# Mutating a nanobody against a SUKH-1 family protein

A proline sits in a loop of the target, ringed by side chains from a nanobody's framework and CDR3. The target is an SMI1/KNR4 (SUKH-1) family protein from Chishuiella changwenlii, possibly just one domain of it. All structures and changes in binding here are computed, not measured.

Target: MNILQDLEEEFGFVYPEIYKQLYHHKMLDWGETSLNWIGKTFPKLQENPPFLLYSYDFELINPKDILESIKELKTDAENGEIKLDYKYIPFGKTAGGDLYVFQIDLEINNDIPIVFLPHDEDSAEILAKNLQDFTFRQLLESLTEIDEYSTFYNQDEKQLKANLIAQLKTHESYLKPHWIGILKEIYSKDIFKYSYDLPNGSKEEGEGLLTFNELDSLLEKEIGFNNLNESYQFRP

Starting nanobody: QVQLVESGGGLVQAGGSLRLSCAASGSISRARVMGWYRQAPGKQRELVAAIKRSGKINYADSVKGRFTLSRDNAKNTVYLQMNSLKPEDTAVYYCNVIKNGDYWGQGTQVTVSS

Structure prediction before any mutation:
Amino acid sequence: MNILQDLEEEFGFVYPEIYKQLYHHKMLDWGETSLNWIGKTFPKLQENPPFLLYSYDFELINPKDILESIKELKTDAENGEIKLDYKYIPFGKTAGGDLYVFQIDLEINNDIPIVFLPHDEDSAEILAKNLQDFTFRQLLESLTEIDEYSTFYNQDEKQLKANLIAQLKTHESYLKPHWIGILKEIYSKDIFKYSYDLPNGSKEEGEGLLTFNELDSLLEKEIGFNNLNESYQFRP
Amino acid sequence: QVQLVESGGGLVQAGGSLRLSCAASGSISRARVMGWYRQAPGKQRELVAAIKRSGKINYADSVKGRFTLSRDNAKNTVYLQMNSLKPEDTAVYYCNVIKNGDYWGQGTQVTVSS
Repeated sequence: MNILQDLEEEFGFVYPEIYKQLYHHKMLDWGETSLNWIGKTFPKLQENPPFLLYSYDFELINPKDILESIKELKTDAENGEIKLDYKYIPFGKTAGGDLYVFQIDLEINNDIPIVFLPHDEDSAEILAKNLQDFTFRQLLESLTEIDEYSTFYNQDEKQLKANLIAQLKTHESYLKPHWIGILKEIYSKDIFKYSYDLPNGSKEEGEGLLTFNELDSLLEKEIGFNNLNESYQFRP
Repeated sequence: QVQLVESGGGLVQAGGSLRLSCAASGSISRARVMGWYRQAPGKQRELVAAIKRSGKINYADSVKGRFTLSRDNAKNTVYLQMNSLKPEDTAVYYCNVIKNGDYWGQGTQVTVSS
């Protein structure tokens, strides 16, 4: 579509095919993101969730807003200047103003890494070797701690299951078939409490559909690569 | 790769206050748990206070009401405000971050005289 082509031409890169397919299938449209988004727009999206609607601390940047996001990133004087060597194309953000970006200067064998850019830190973190792996990671990370204030939980476990199943259905074309099986199995569980060790041998509690240990094992096995979870300084 | 540096320790009289700071280099965004531990000579390291990604804070019973864990607006510094200090609080205090691994600072000494 024209917006993606315009960005590719202006910044001299090619989006990954999976992102273009998401755009073509209208998965990259969370609708109007006004102050009343929760009340007006979100309910209309719930039955056919667009890209990562039900995920932890992720908000899609609609393609029409990407150019403005690039301008803000480059001129944000409060966080310092970004090093000129890095070429970031935003596609998502957190409520706090952090960015999820394609780092196009690190492309290897048609894989463009997904990187997290904190608004208040100097270090970026590599989250996945490409968008497909990031999608799986984000879906899993969203399940490790599900509390009463999670937007997709809404204090109704039956509705949570319906939401997760609906999201899997709209996302399955972009996931490996094996991953669909993994997600279905996880979604079949009731929310459960689990414990994990703190460094002094005491315990902390989590509550969700996936433990941190299970998450770590799945990420290593399914999306592991040399730079996974590495940090680097992106601000002078 | 997260590096943690504690500061703010020292000698203080019983009833006094200290504020410990934990400065991080590297990304502590997306940390699962951040917190403070302490170790007195000859004893095992014990939890003092920890904050989860959700914002929920857990305090050791021995410090509830006296210590307050908080984060700086910049999110790269964690504080432990220590009020009404007792000789029993004497220890080396360590900052800890749990993310995709377990990261520790080198510790800062707190000594509370009677």

Numbering is sequential along each chain and follows no antibody scheme. Every mutation is made in the binder, on the best design so far.

## Step 1

Is Arg30Glu, in CDR1, an upgrade?

Result: No, a predicted downgrade. Arginine hydrogen-bonds to target Tyr100, rests against Phe116 and Leu127, and pairs with Glu141, although it lies near the positive Arg137. Glutamate pairs with Arg137 but crowds Glu141 and gives up the other contacts. Reversing the charge seems only to move the repulsion.

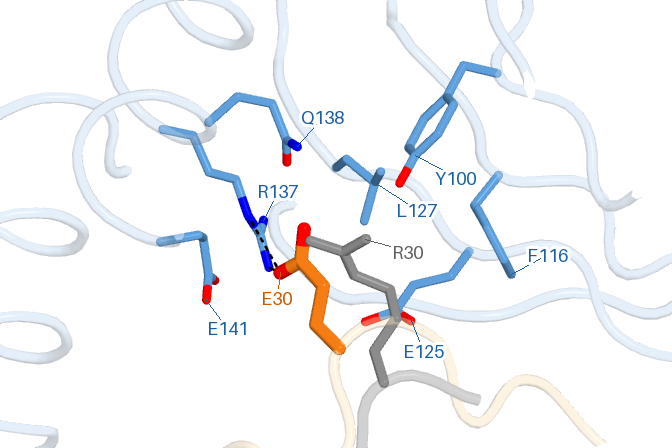
Arg30Glu near target Tyr100, Arg137 and Glu141, with the old side chain gray, the new one orange and target residues blue. Each close-up shows one of several predicted models, with close polar atoms joined by dashes; only those that persist from model to model count as bonds in the text.

## Step 2

Is the Arg30His variant worse at binding the target than the best design so far?

Result: Yes, it is predicted to be worse. Histidine nestles among target Tyr56, Tyr100 and Phe116, but loses the Tyr100 hydrogen bond and the Glu141 salt bridge. Escaping Arg137 apparently does not compensate.

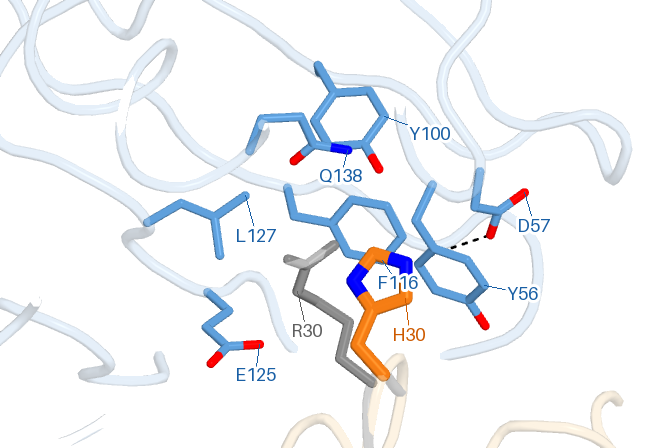
Arg30His with target Tyr56, Tyr100 and Phe116.

## Step 3

Does Arg30Tyr strengthen, weaken or preserve binding?

Result: Strengthens, by this estimate, and it is kept. Tyrosine lies against target Tyr56, Leu127, Arg137 and Glu141 and hydrogen-bonds to Gln138. A neutral ring with more reach than histidine probably suits a helix bearing both charges. Nearby, CDR1 trades hydrogen bonds with target Glu121 for ones with Glu125.

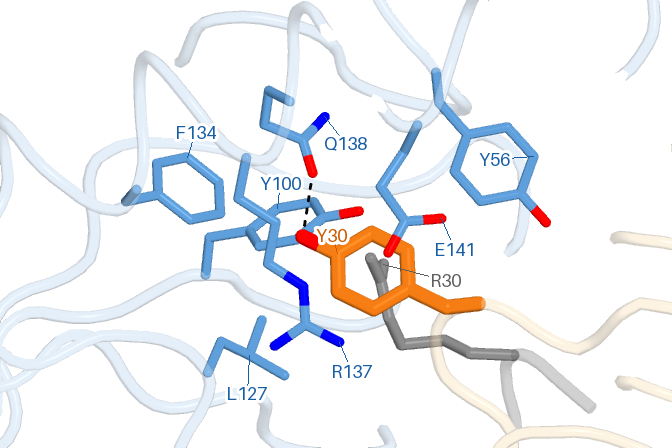
Arg30Tyr with target Tyr56, Leu127, Arg137, Gln138 and Glu141.

## Step 4

What verdict would you give Asp102Ser, in CDR3?

Result: Strongly unfavourable; predicted binding falls sharply. Aspartate only grazes target Pro199, yet with serine the complex cannot be modelled reliably. So faint a contact does not explain the drop.

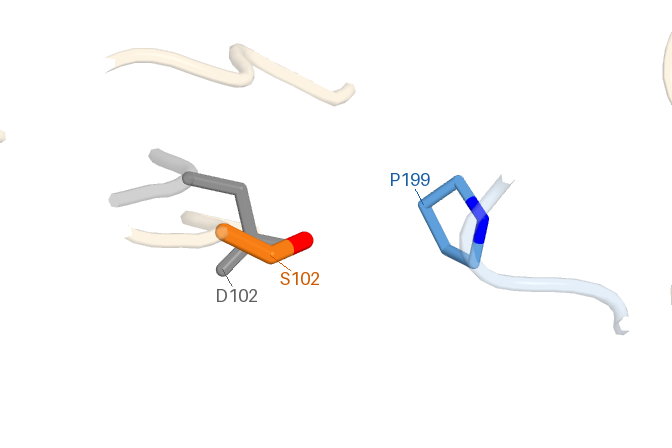
Asp102Ser beside target Pro199.

## Step 5

Is Arg53Gln, in CDR2, an upgrade?

Result: No, a large predicted downgrade. Arginine forms a salt bridge with target Glu141, hydrogen-bonds to its backbone and to Thr144, and contacts Glu145 and Tyr56. Glutamine retains only Tyr56, probably because it lacks the charge and length for this acidic patch.

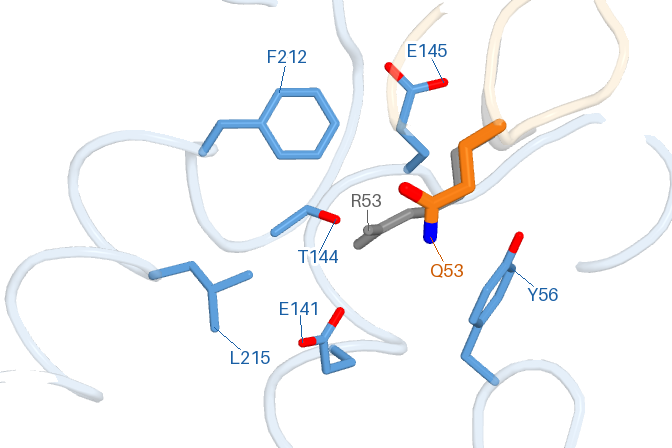
Arg53Gln with target Tyr56, Glu141, Thr144 and Glu145.

## Step 6

Is the Arg32Tyr variant, altered in CDR1, a worse binder?

Result: Yes, far worse in the prediction. Arginine leans on target Phe212 and pairs with Asp216. Tyrosine yields no trustworthy placement of the binder, so its contacts are unknown, but it cannot supply that salt bridge.

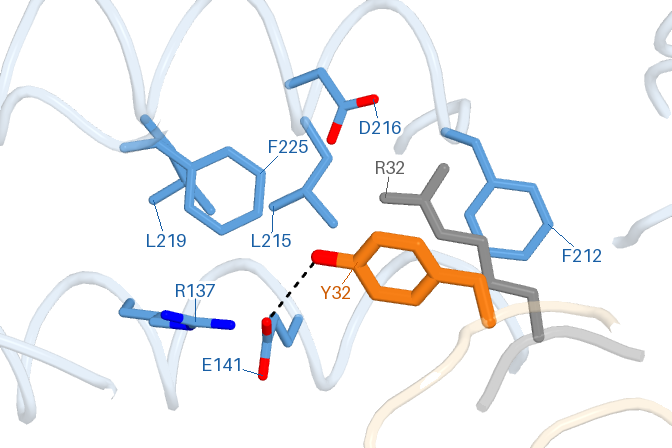
Arg32Tyr with target Phe212 and Asp216.

## Step 7

What is your best estimate of how Ser27Leu, in CDR1, affects binding?

Result: It preserves binding, by this estimate, and is not kept. Serine touches target Phe116 and hydrogen-bonds to Glu125, whereas leucine finds no lasting partner. Those contacts appear dispensable.

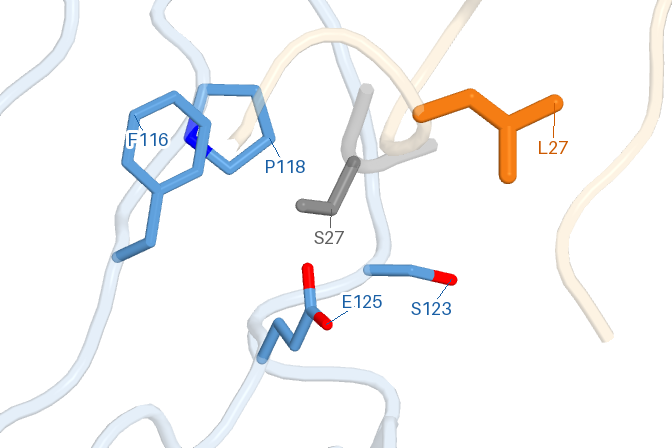
Ser27Leu near target Phe116 and Glu125.

## Step 8

What verdict would you give Asp102Val?

Result: Strongly unfavourable; computed binding drops steeply. Valine sits against target Pro199, which aspartate merely brushes. Elsewhere, binder Ser29 loses its hydrogen bond to target Glu125, and CDR2 rearranges around Glu145. The local contact offers no explanation.

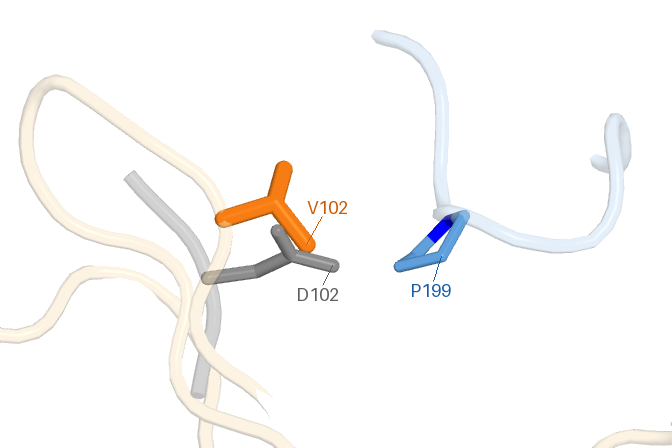
Asp102Val beside target Pro199.

## Step 9

Is Ser29Arg in CDR1, together with Ile98Leu in CDR3, an upgrade?

Result: Yes, a predicted upgrade, and both are kept. Ser29 touches target Phe116 and hydrogen-bonds to Glu125. Arginine keeps Phe116 and reaches further, contacting Leu127, hydrogen-bonding to Tyr100 and pairing with Asp57. Leu98 retains isoleucine's contact with target Pro199 but loses the one with Leu198. The arginine's network is suggestive, but neither mutation is tested alone, so credit belongs to the pair.

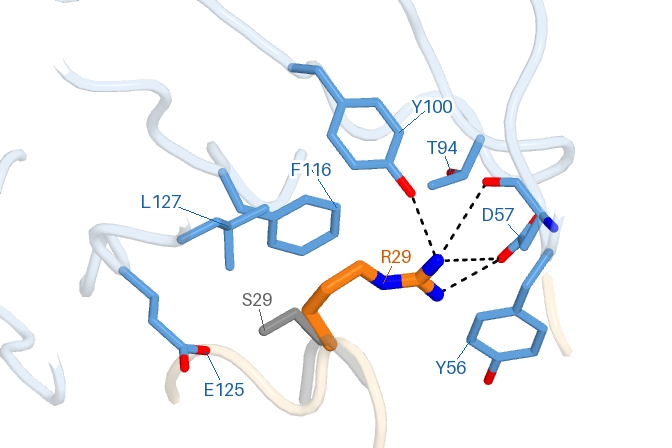
Ser29Arg with target Asp57, Tyr100, Phe116 and Leu127.

## Step 10

Does a variant with Arg32Met and, in CDR2, Ser54Glu bind worse than the best design so far?

Result: Yes, it is predicted to be much worse, and no dependable binding mode emerges. Methionine cannot reproduce arginine's salt bridge to target Asp216. Glutamate replaces a serine hydrogen-bonded to target Glu145, potentially setting acid against acid. Either mutation could be responsible.

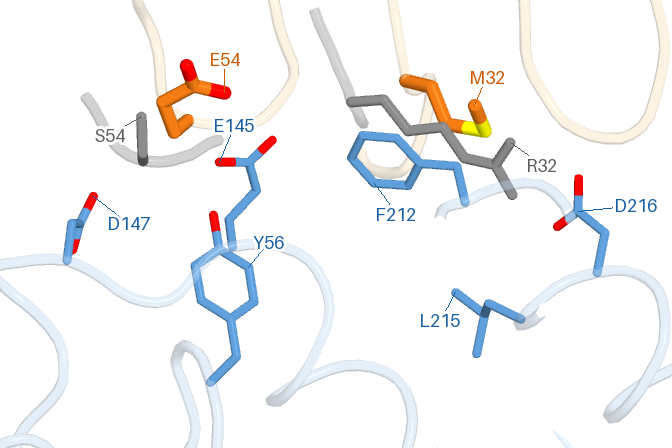
Arg32Met and Ser54Glu with target Glu145, Asp147, Phe212 and Asp216.

## Step 11

Does Arg32Tyr plus Asn100Val, in CDR3, strengthen, weaken or preserve binding?

Result: Weakens it greatly, by this estimate. Tyrosine keeps the contact with target Phe212, but the salt bridge to Asp216 becomes a hydrogen bond. Valine touches target Phe225, as asparagine does. Since Arg32Tyr also fares badly alone, the lost charge is the likelier cause, though valine may contribute.

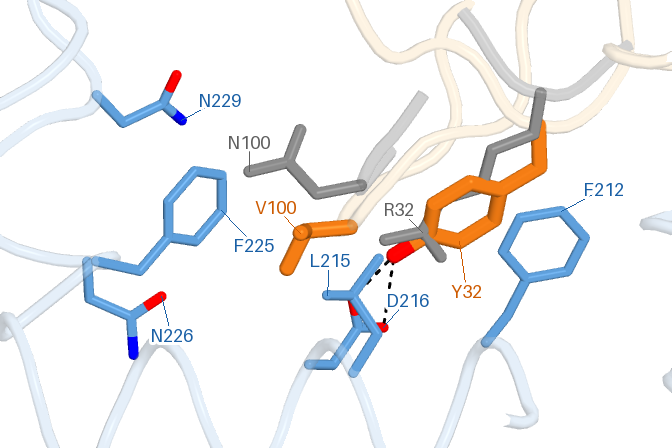
Arg32Tyr and Asn100Val with target Phe212, Asp216 and Phe225.

## Step 12

What verdict would you give Asn100Gln?

Result: Neutral; predicted binding is flat, and asparagine stays. Both amides rest against target Phe225. The longer glutamine adds a hydrogen bond to Asp216, with no evident benefit.

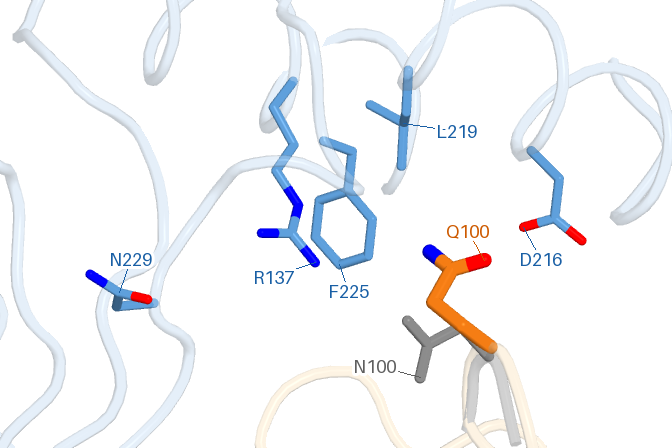
Asn100Gln with target Asp216 and Phe225.

## Step 13

Is Asp102Ser an upgrade on the present design?

Result: Yes, a predicted upgrade, and it is kept. Both side chains touch target Pro199, so the contacts do not explain the gain. The same mutation fares very badly in step 4, before Ser29Arg and Ile98Leu, suggesting that its effect depends on the surrounding sequence.

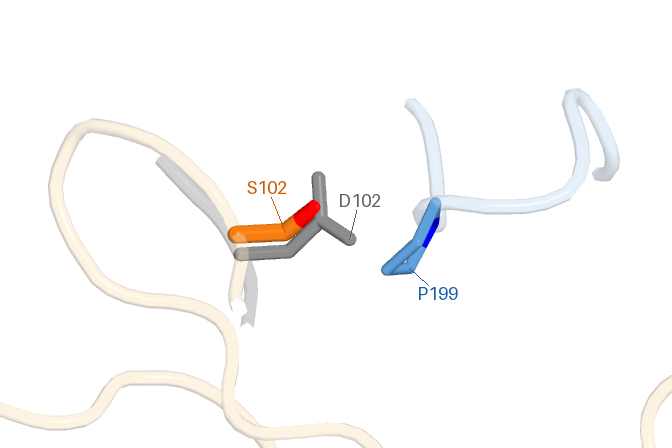
Asp102Ser beside target Pro199.

## Step 14

With Ser102 in place, is the Asn100Gln variant a worse binder?

Result: No, it is predicted to be equivalent, and asparagine stays. Now asparagine has the hydrogen bond to target Asp216 and glutamine lacks it, while both touch Phe225. That bond seems to matter little either way.

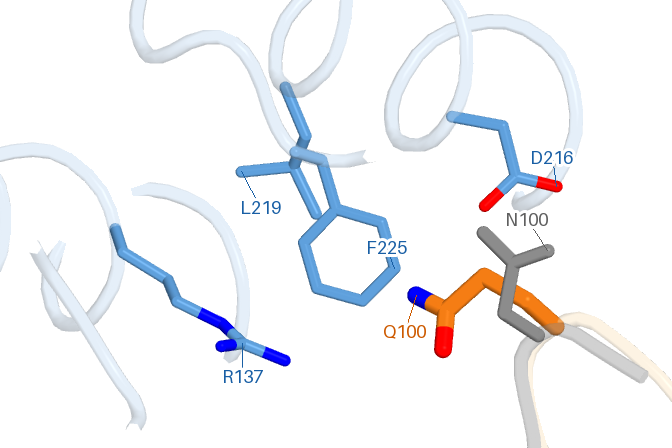
Asn100Gln near target Asp216 and Phe225.

## Step 15

What is your best estimate for Tyr30Arg combined with Lys56Tyr, in CDR2?

Result: The pair weakens binding greatly, by this estimate. Arg30 pairs with target Glu141, but forfeits tyrosine's hydrogen bond to Gln138 and again lies near Arg137. The binder's new Tyr56 makes no stable contact, whereas lysine pairs with target Asp147. Binder Arg29 also switches from target Asp57 to Asp98. Step 3 implicates the reversion, but each mutation's share is unknown.

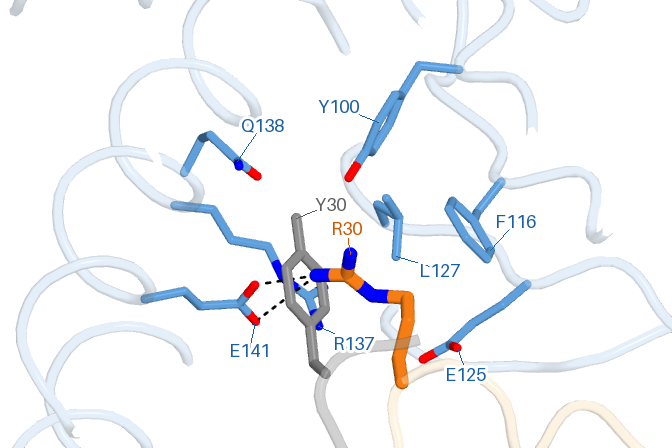
Tyr30Arg with target Phe116, Leu127, Arg137, Gln138 and Glu141.

## The resulting design

The best design overall comes from step 13 and carries Ser29Arg, Arg30Tyr, Ile98Leu and Asp102Ser. It is predicted to bind far better than the start, with a confidently modelled interface.

Final nanobody: QVQLVESGGGLVQAGGSLRLSCAASGSIRYARVMGWYRQAPGKQRELVAAIKRSGKINYADSVKGRFTLSRDNAKNTVYLQMNSLKPEDTAVYYCNVLKNGSYWGQGTQVTVSS

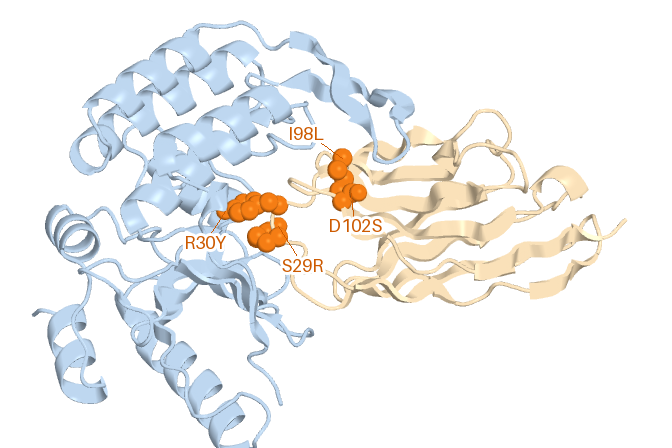
The final complex, with the target pale blue, the binder pale orange and side chains that differ from the start as orange spheres.

## What this target wants

The predictions favor long, positive side chains facing the target's acids. Binder Arg32 with target Asp216 and binder Arg53 with target Glu141 have the strongest support. Binder Arg29, reaching target Asp57 and Tyr100, is favored jointly with Leu98. At binder position 30, where the target's Arg137 and Glu141 meet, tyrosine is preferred over arginine, glutamate and histidine.

Around target Tyr196, Leu198 and Pro199, the model places largely hydrophobic binder residues, including Val33, Tyr37, Leu47, Leu98 and Trp104, though their individual worth is untested. Binder position 27 tolerates leucine, and position 100 accepts either amide.

The predictions argue against removing the charge at binder position 32 or 53, or putting a charge at 30. Position 102 needs caution: valine fares badly in its one test, and serine is favored only once Arg29 and Leu98 are present.